User: A glutamate stands out among the alanines of one helix in my target, a cyclic nucleotide-binding domain-containing protein from unclassified Candidatus Rokubacteria.

The target is: MTAGQIRDTIRAVLCKGLTLEQAEQITRVLVPVRVSAGAPLMREGDGATGLFVLLTGTVEVLKKAPDGSSRSIARVEAPSVLGEMSLVMERPHSATVQAVTDCEIQLLTKSQFQRLISGESVAAYKLIAAIAEVLAVRLTRLDQKVLELSAHREAVAPVEELQTFKQKLFTEWTF

The starting minibinder is: SESEKEKKDEKELEKYKKKFDKGEELSPEEYVEVLKIFRNFDPGKNPKFYKLLDKILEILLKIVEKYFF

In silico complex, binder last:
């Protein structure tokens, strides 16, 4: 892909509020990465490296079940974003992301992101706002679920349903 | 116009900054509203809004840690 096509993809999948200049600023610090089919992009439990922009290809999200088996929980096609929460959280990856096809990726590392923030990049702050909005929306959905469950008189079932909902809301969507 | 929108956005951010400075809590819906402004707003001439965004993120991350981890 050309630099212009990468920039346009960045605006589309990361933050549509970025101007073209702001998207170019991010694009200039991305690290190109190629991953062969069958190889992982990130492994469950490994330390977070940054945000991945999937430009071409398809990946599969795998999570270990309590019995130790791996379960496919999602299949993600390009263009897409993975691992964006790693820019703002100090937590290990919650799932394994493995290439199904050969993949072309642009990586925004945590260190490059911190350099943008240190330089007071508007683009980096817009990314923070976009990530924070996702968190706030998830909290709104959790509040709605709590209100729904509080209206029911079956205490055992609502508690289990809330725990399952919390797990899906956070772990399946943040990778 | 874009100039009128930018002035409206800045006034709205000032409103939320005042709530924060007083120690008032925002609802999750209010967080979504203010963050939508930040996503499209260029505060380059006014760094105080960057500090507000950082505080909002810090609070949201603490809430997420409390409820999910």
């Amino acid at each position: 892909m050309t630099a212009g096509q990468i920039r346009d993809t960045i605006r589309a999948v990361l933050c549509k509020g970025l101007t073209l200049e702001q998207a170019e600023q991010i694009t200039r610090v991305l690290v190109p990465v190629r991953v062969s089919a069958g190889a992982p992009l990130m492994r469950e439990g490994d330390g977070a490296t940054g945000l991945f922009v999937l430009l071409t290809g398809t990946v599969e999200v795998l999570k270990k079940a309590p019995d130790g088996s791996s379960r496919s929980i999602a299949r993600v096609e390009a263009p897409s974003v993975l691992g964006e929460m790693s820019l703002v959280m100090e937590r290990p990856h919650s799932a394994t992301v493995q290439a199904v096809t050969d993949c072309e990726i642009q990586l925004l590392t945590k260190s490059q992101f911190q350099r943008l923030i240190s330089g007071e990049s508007v683009a980096a702050y817009k990314l923070i706002a976009a990530i924070a909005e996702v968190l706030a929306v998830r909290l709104t959905r959790l509040d709605q679920k709590v209100l729904e469950l509080s209206a029911h008189r079956e205490a055992v079932a609502p508690v289990e349903e809330l725990q399952t909902f919390k797990q899906k809301l956070f772990t399946e969507w943040t990778f | 116009s874009e100039s009128e929108k930018e002035k409206k956005d800045e006034k709205e951010l000032e409103k939320y900054k005042k709530k924060f400075d007083k120690g008032e809590e925002l609802s999750p819906e209010e967080y979504v509203e203010v963050l939508k402004i930040f996503r499209n707003f260029d505060p380059g001439k006014n760094p105080k809004f960057y500090k507000l965004l950082d505080k909002i993120l810090e609070i949201l991350l603490k809430i997420v840690e409390k409820y999910f981890f």

How do they meet?

Reply: That glutamate, Glu133, borders a largely hydrophobic surface covered by the binder's second and third helices. Structures and effects on binding are all computed here, not measured. Each step makes substitutions in the template, the best binder so far.

User: Do isoleucine in place of Leu35 and aspartate in place of Glu65 leave the target more firmly bound?

Reply: No, far less firmly, by prediction. On the second helix, Ile35 keeps leucine's contacts with the target's Ala132 and Glu133 and adds Ala129. On the third, Asp65 retains the salt bridge to Arg91. These contacts don't explain the drop.

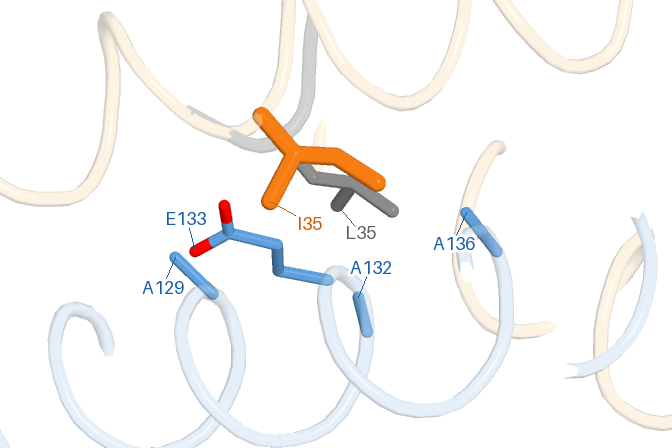
Isoleucine (orange) in place of Leu35 (gray), with target residues Ala129, Ala132 and Glu133 in blue. These views use one predicted model apiece and draw its polar contacts as dashes; the description keeps to bonds found in a majority of the models.

User: Is the binder worse with tryptophan in place of Arg39 and phenylalanine in place of Leu57?

Reply: Yes, it is predicted to be much worse, with no reliable placement on the target. Arg39, on the second helix, paired with the target's Glu133, while Leu57, on the third, lay against Val88, Ile128 and Ala132. Either ring might crowd its site.

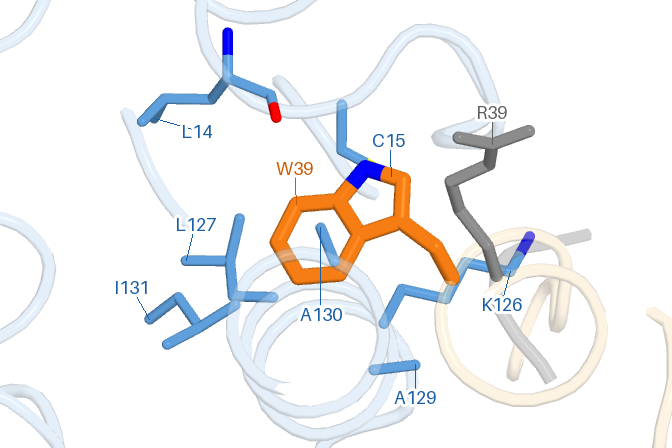
Tryptophan in place of Arg39, overlaid on the template's pose near target Cys15, Ala129 and Ala130.

User: Describe how affinity changes with leucine in place of Phe38 and isoleucine in place of Leu57.

Reply: Predicted affinity falls sharply, and the binding arrangement is again uncertain. Phe38, on the second helix, only grazed the target's Lys126 and Ala129. Position 57 may need leucine's shape, but both changes there come with a second substitution.

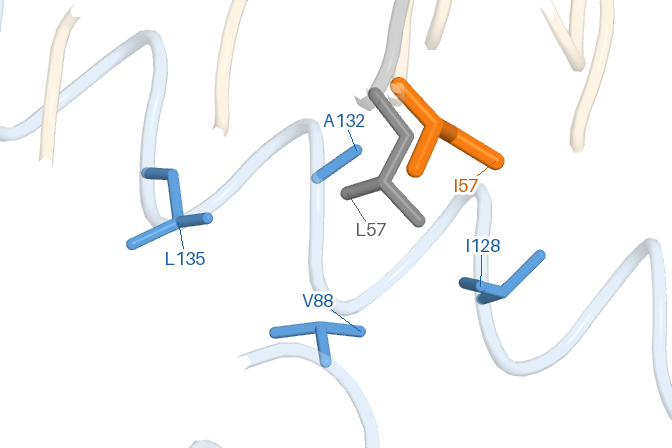
Isoleucine in place of Leu57, beside target Val88, Ile128 and Ala132.

User: Which way does methionine in place of Leu53 move binding?

Reply: Downward, in the model. This third-helix position still touches the target's Tyr125, Ile128 and Ala129, but Leu57 loses the target's Val88 and Leu61 loses Leu135. The longer, flexible side chain may unsettle packing along the helix.

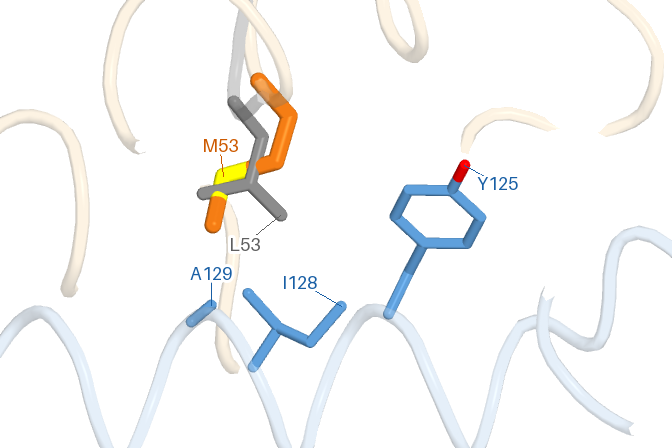
Methionine in place of Leu53, against target Tyr125, Ile128 and Ala129.

User: Is the hold firmer with tryptophan in place of Asp54 and lysine in place of Phe68?

Reply: No, it is expected to loosen. Trp54, on the third helix, reaches the target's Ile117, Tyr125 and Ile128, where aspartate only brushed Tyr125. At the helix's end, however, Phe68 nestled among Leu142, Lys166, Leu169 and Phe170, and lysine finds no stable partner. Losing that hydrophobic packing probably outweighs the gain.

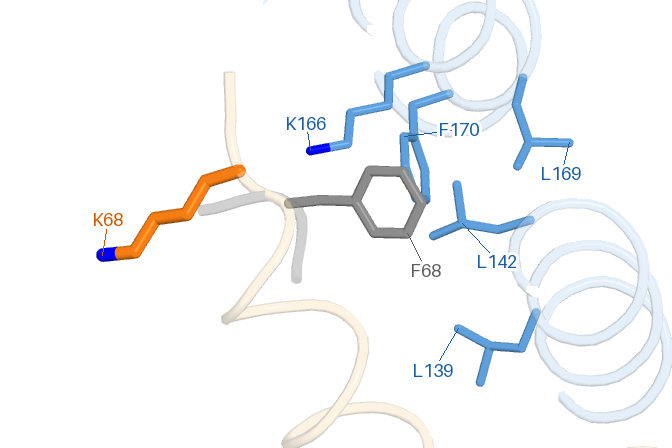
Lysine in place of Phe68, near target Leu142, Leu169 and Phe170.

User: Do glutamate in place of Pro43 and aspartate in place of Phe68 make a worse binder?

Reply: Yes, modelled binding is worse. Loop residue 43 loses its faint touch on the target's Val122. Asp68 abandons the ring's contacts and merely skims Arg91, whose salt bridge to the binder's Glu65 disappears. Charge seems a poor replacement for that ring.

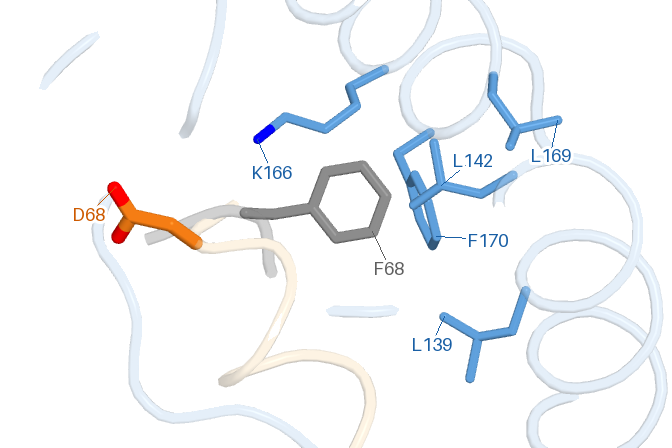
Aspartate in place of Phe68, with target Leu142, Leu169 and Phe170.

User: What happens to affinity with glutamine in place of Arg39?

Reply: Predicted affinity rises, making this the template. Glutamine keeps the contact with the target's Cys15, trades the Glu133 salt bridge for a hydrogen bond, and adds Ala129 and Ala130. The binder's Leu35 also reaches Ala129. A shorter polar side chain apparently nestles closer to these alanines.

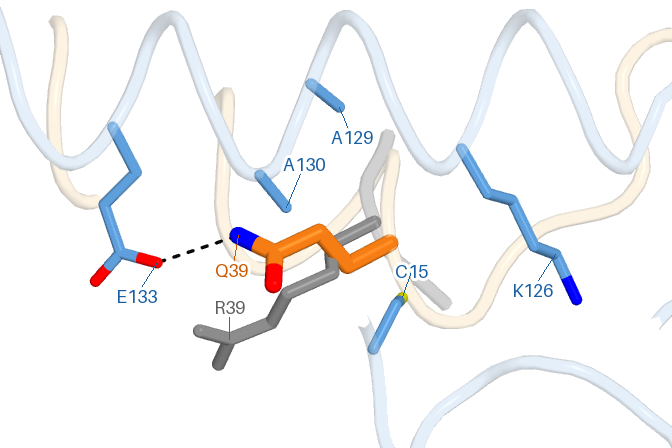
Glutamine in place of Arg39, among target Cys15, Ala129, Ala130 and Glu133.

User: In what direction do phenylalanine in place of Leu35 and lysine in place of Tyr50 take binding?

Reply: Upward, by prediction, and both join the template. Phe35 covers the same target residues, Ala129, Ala132 and Glu133, perhaps more fully. Lys50, on the third helix, still lies against Tyr125 and adds a hydrogen bond to it. The binder's Pro43 and Phe68 gain contacts while Leu53 and Leu57 shed some. Neither substitution can be credited alone.

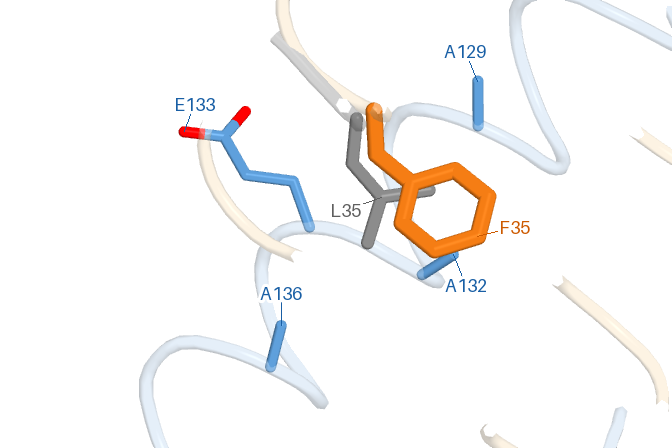
Phenylalanine in place of Leu35, over target Ala129, Ala132 and Glu133.

User: Is the target held more firmly with tyrosine in place of Phe35 and tyrosine in place of Glu65?

Reply: No, the predicted hold is far weaker, with no dependable pose. Tyr35 brings a hydroxyl to a ring that rested on alanines, and Tyr65 cannot form glutamate's salt bridge with the target's Arg91. Either could be responsible.

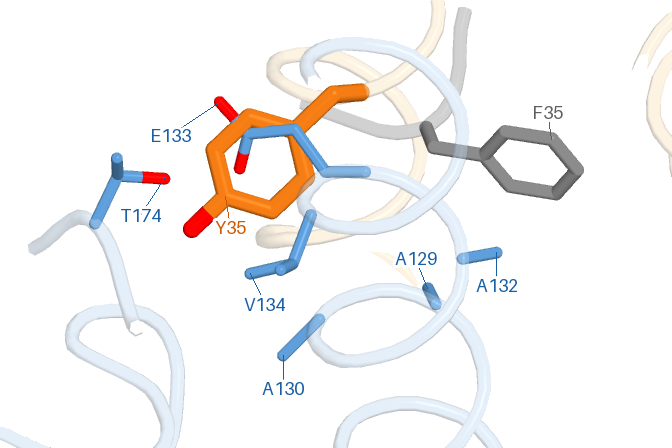
Tyrosine in place of Phe35, overlaid on the template's pose near target Ala129, Ala132 and Glu133.

User: Does the binder get worse with arginine in place of Lys36 and phenylalanine in place of Leu60?

Reply: No, computed binding is about the same, so the template stands. Arg36, on the second helix, forms a salt bridge with the target's Glu133, which lysine simply touched. Phe60, on the third, adds Leu135 to Ala132 and Ala136. Extra contacts need not bring a net benefit.

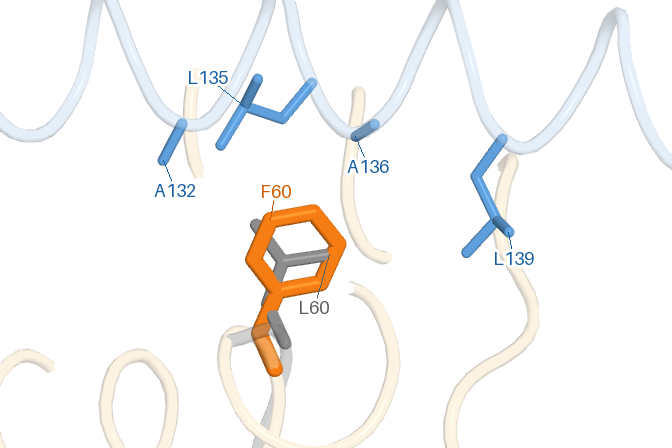
Phenylalanine in place of Leu60, against target Ala132, Leu135 and Ala136.

User: Describe the effect of histidine in place of Asp42 and histidine in place of Asp54.

Reply: Predicted affinity falls. Loop residue 42 still touches the target's Val122, His54 meets Tyr125 more fully, and Lys50 gains a salt bridge to the target's Glu120. Nothing in these contacts accounts for the decline.

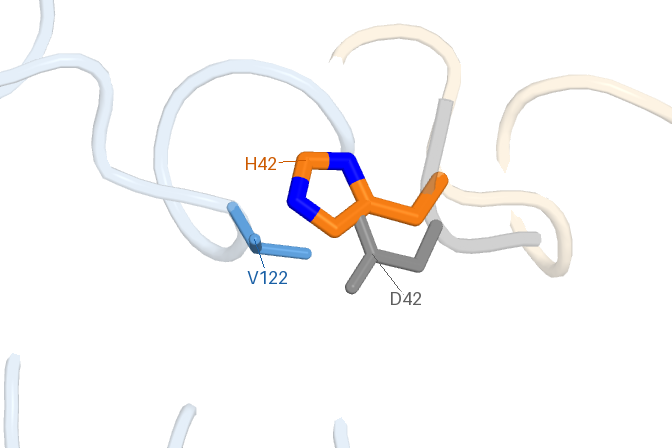
Histidine in place of Asp42, beside target Val122.

User: Where does binding go with phenylalanine in place of Tyr31 and isoleucine in place of Leu60?

Reply: Steeply downward, in the model. Either ring at 31, on the second helix, scarcely reaches the target's Ala136. Ile60 loses Ala136 and only grazes Ala132, and Glu29 lets go of the target's Thr140. Isoleucine's branch near the backbone may fit poorly where leucine and phenylalanine both lie comfortably.

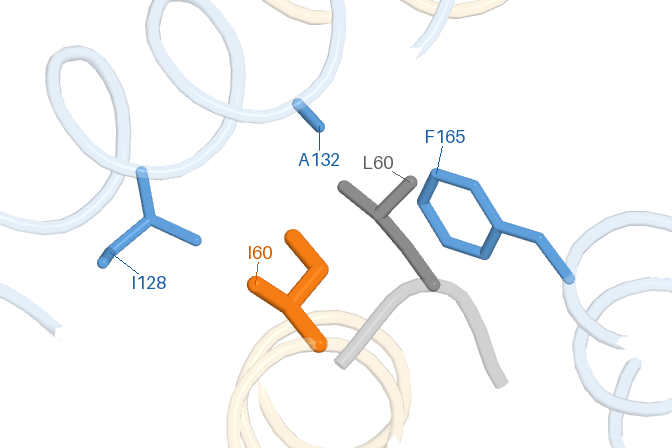
Isoleucine in place of Leu60, with the template overlaid on the new pose near target Ile128, Ala132 and Phe165.

User: Does glutamine in place of Glu29 tighten the hold?

Reply: No, it is predicted to be about as firm, and the template stays. The contact with the target's Thr140 fades, suggesting that neither it nor the charge matters much at this end of the second helix.

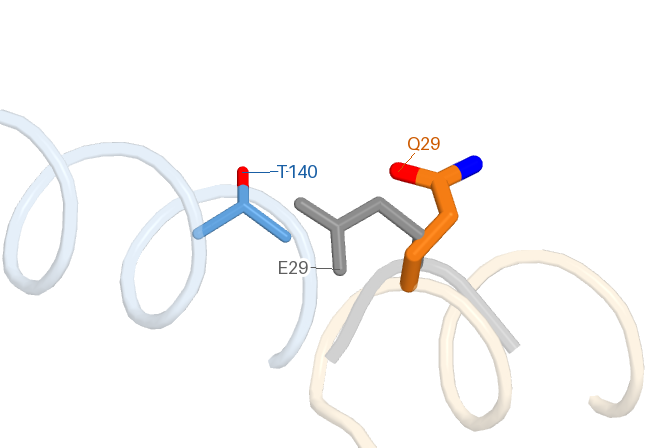
Glutamine in place of Glu29, near target Thr140.

User: Is the binder worse with asparagine in place of Ile59 and aspartate in place of Glu65?

Reply: No, expected binding hardly changes, and neither is kept. Position 59, on the third helix, has no lasting target contact either way. Asp65 preserves glutamate's contact with the target's Met89 and its bridge to Arg91. This hints that Ile35 caused the first step's drop, though the template has since changed.

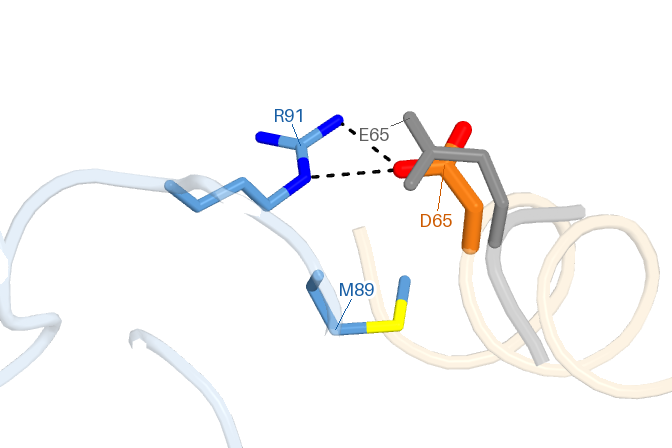
Aspartate in place of Glu65, beside target Met89 and Arg91.

User: How does affinity respond to leucine in place of Phe68 and methionine in place of Phe69?

Reply: Predicted affinity falls. Leu68 shifts toward the target's Met89 and Arg91, keeping only Phe170 of its former partners. Terminal Phe69 lay against Met85, Met89, Arg91 and Phe170, whereas methionine settles nowhere. This patch seems to prefer broad rings to aliphatic chains.

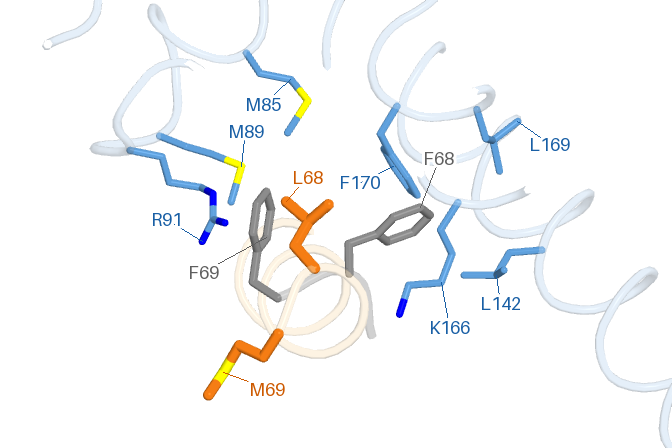
Leucine in place of Phe68 and methionine in place of Phe69, among target Met89, Arg91, Leu142 and Phe170.

User: Which design comes out best, and what does this target want?

Reply: The template carrying Phe35, Gln39 and Lys50 is predicted to bind far better than the start, with a confidently modelled interface.

Its sequence is: SESEKEKKDEKELEKYKKKFDKGEELSPEEYVEVFKIFQNFDPGKNPKFKKLLDKILEILLKIVEKYFF

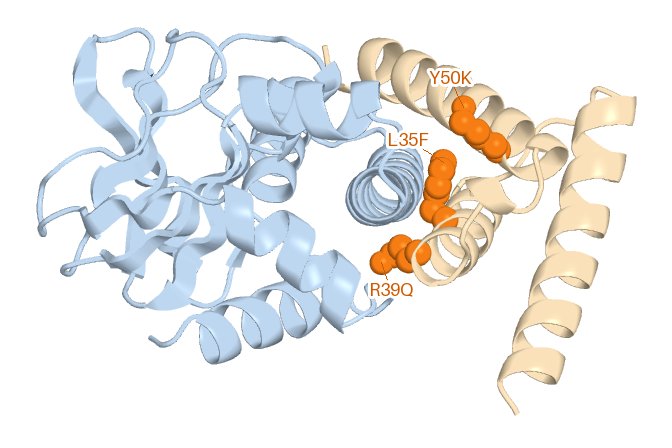
The final complex, with the target pale blue, the binder pale orange and side chains differing from the start as orange spheres.

The predictions favor glutamine at binder position 39, hydrogen-bonded to the target's Glu133, the only gain traced to a single substitution. They also favor Phe35 over the target's alanines together with Lys50 against its Tyr125.

Along the binder's third helix, they favor leucines at 53 and 57, leucine or phenylalanine at 60, and an acid at 65 facing the target's Arg91. Phenylalanines at 68 and 69 suit the patch around the target's Phe170. Binder positions 29 and 59 appear tolerant.

They argue against methionine at 53 and, less conclusively because the substitutions come in pairs, against isoleucine at 35, 57 or 60, tyrosine at 35 or 65, large rings at 39 or 57, and charge at 68.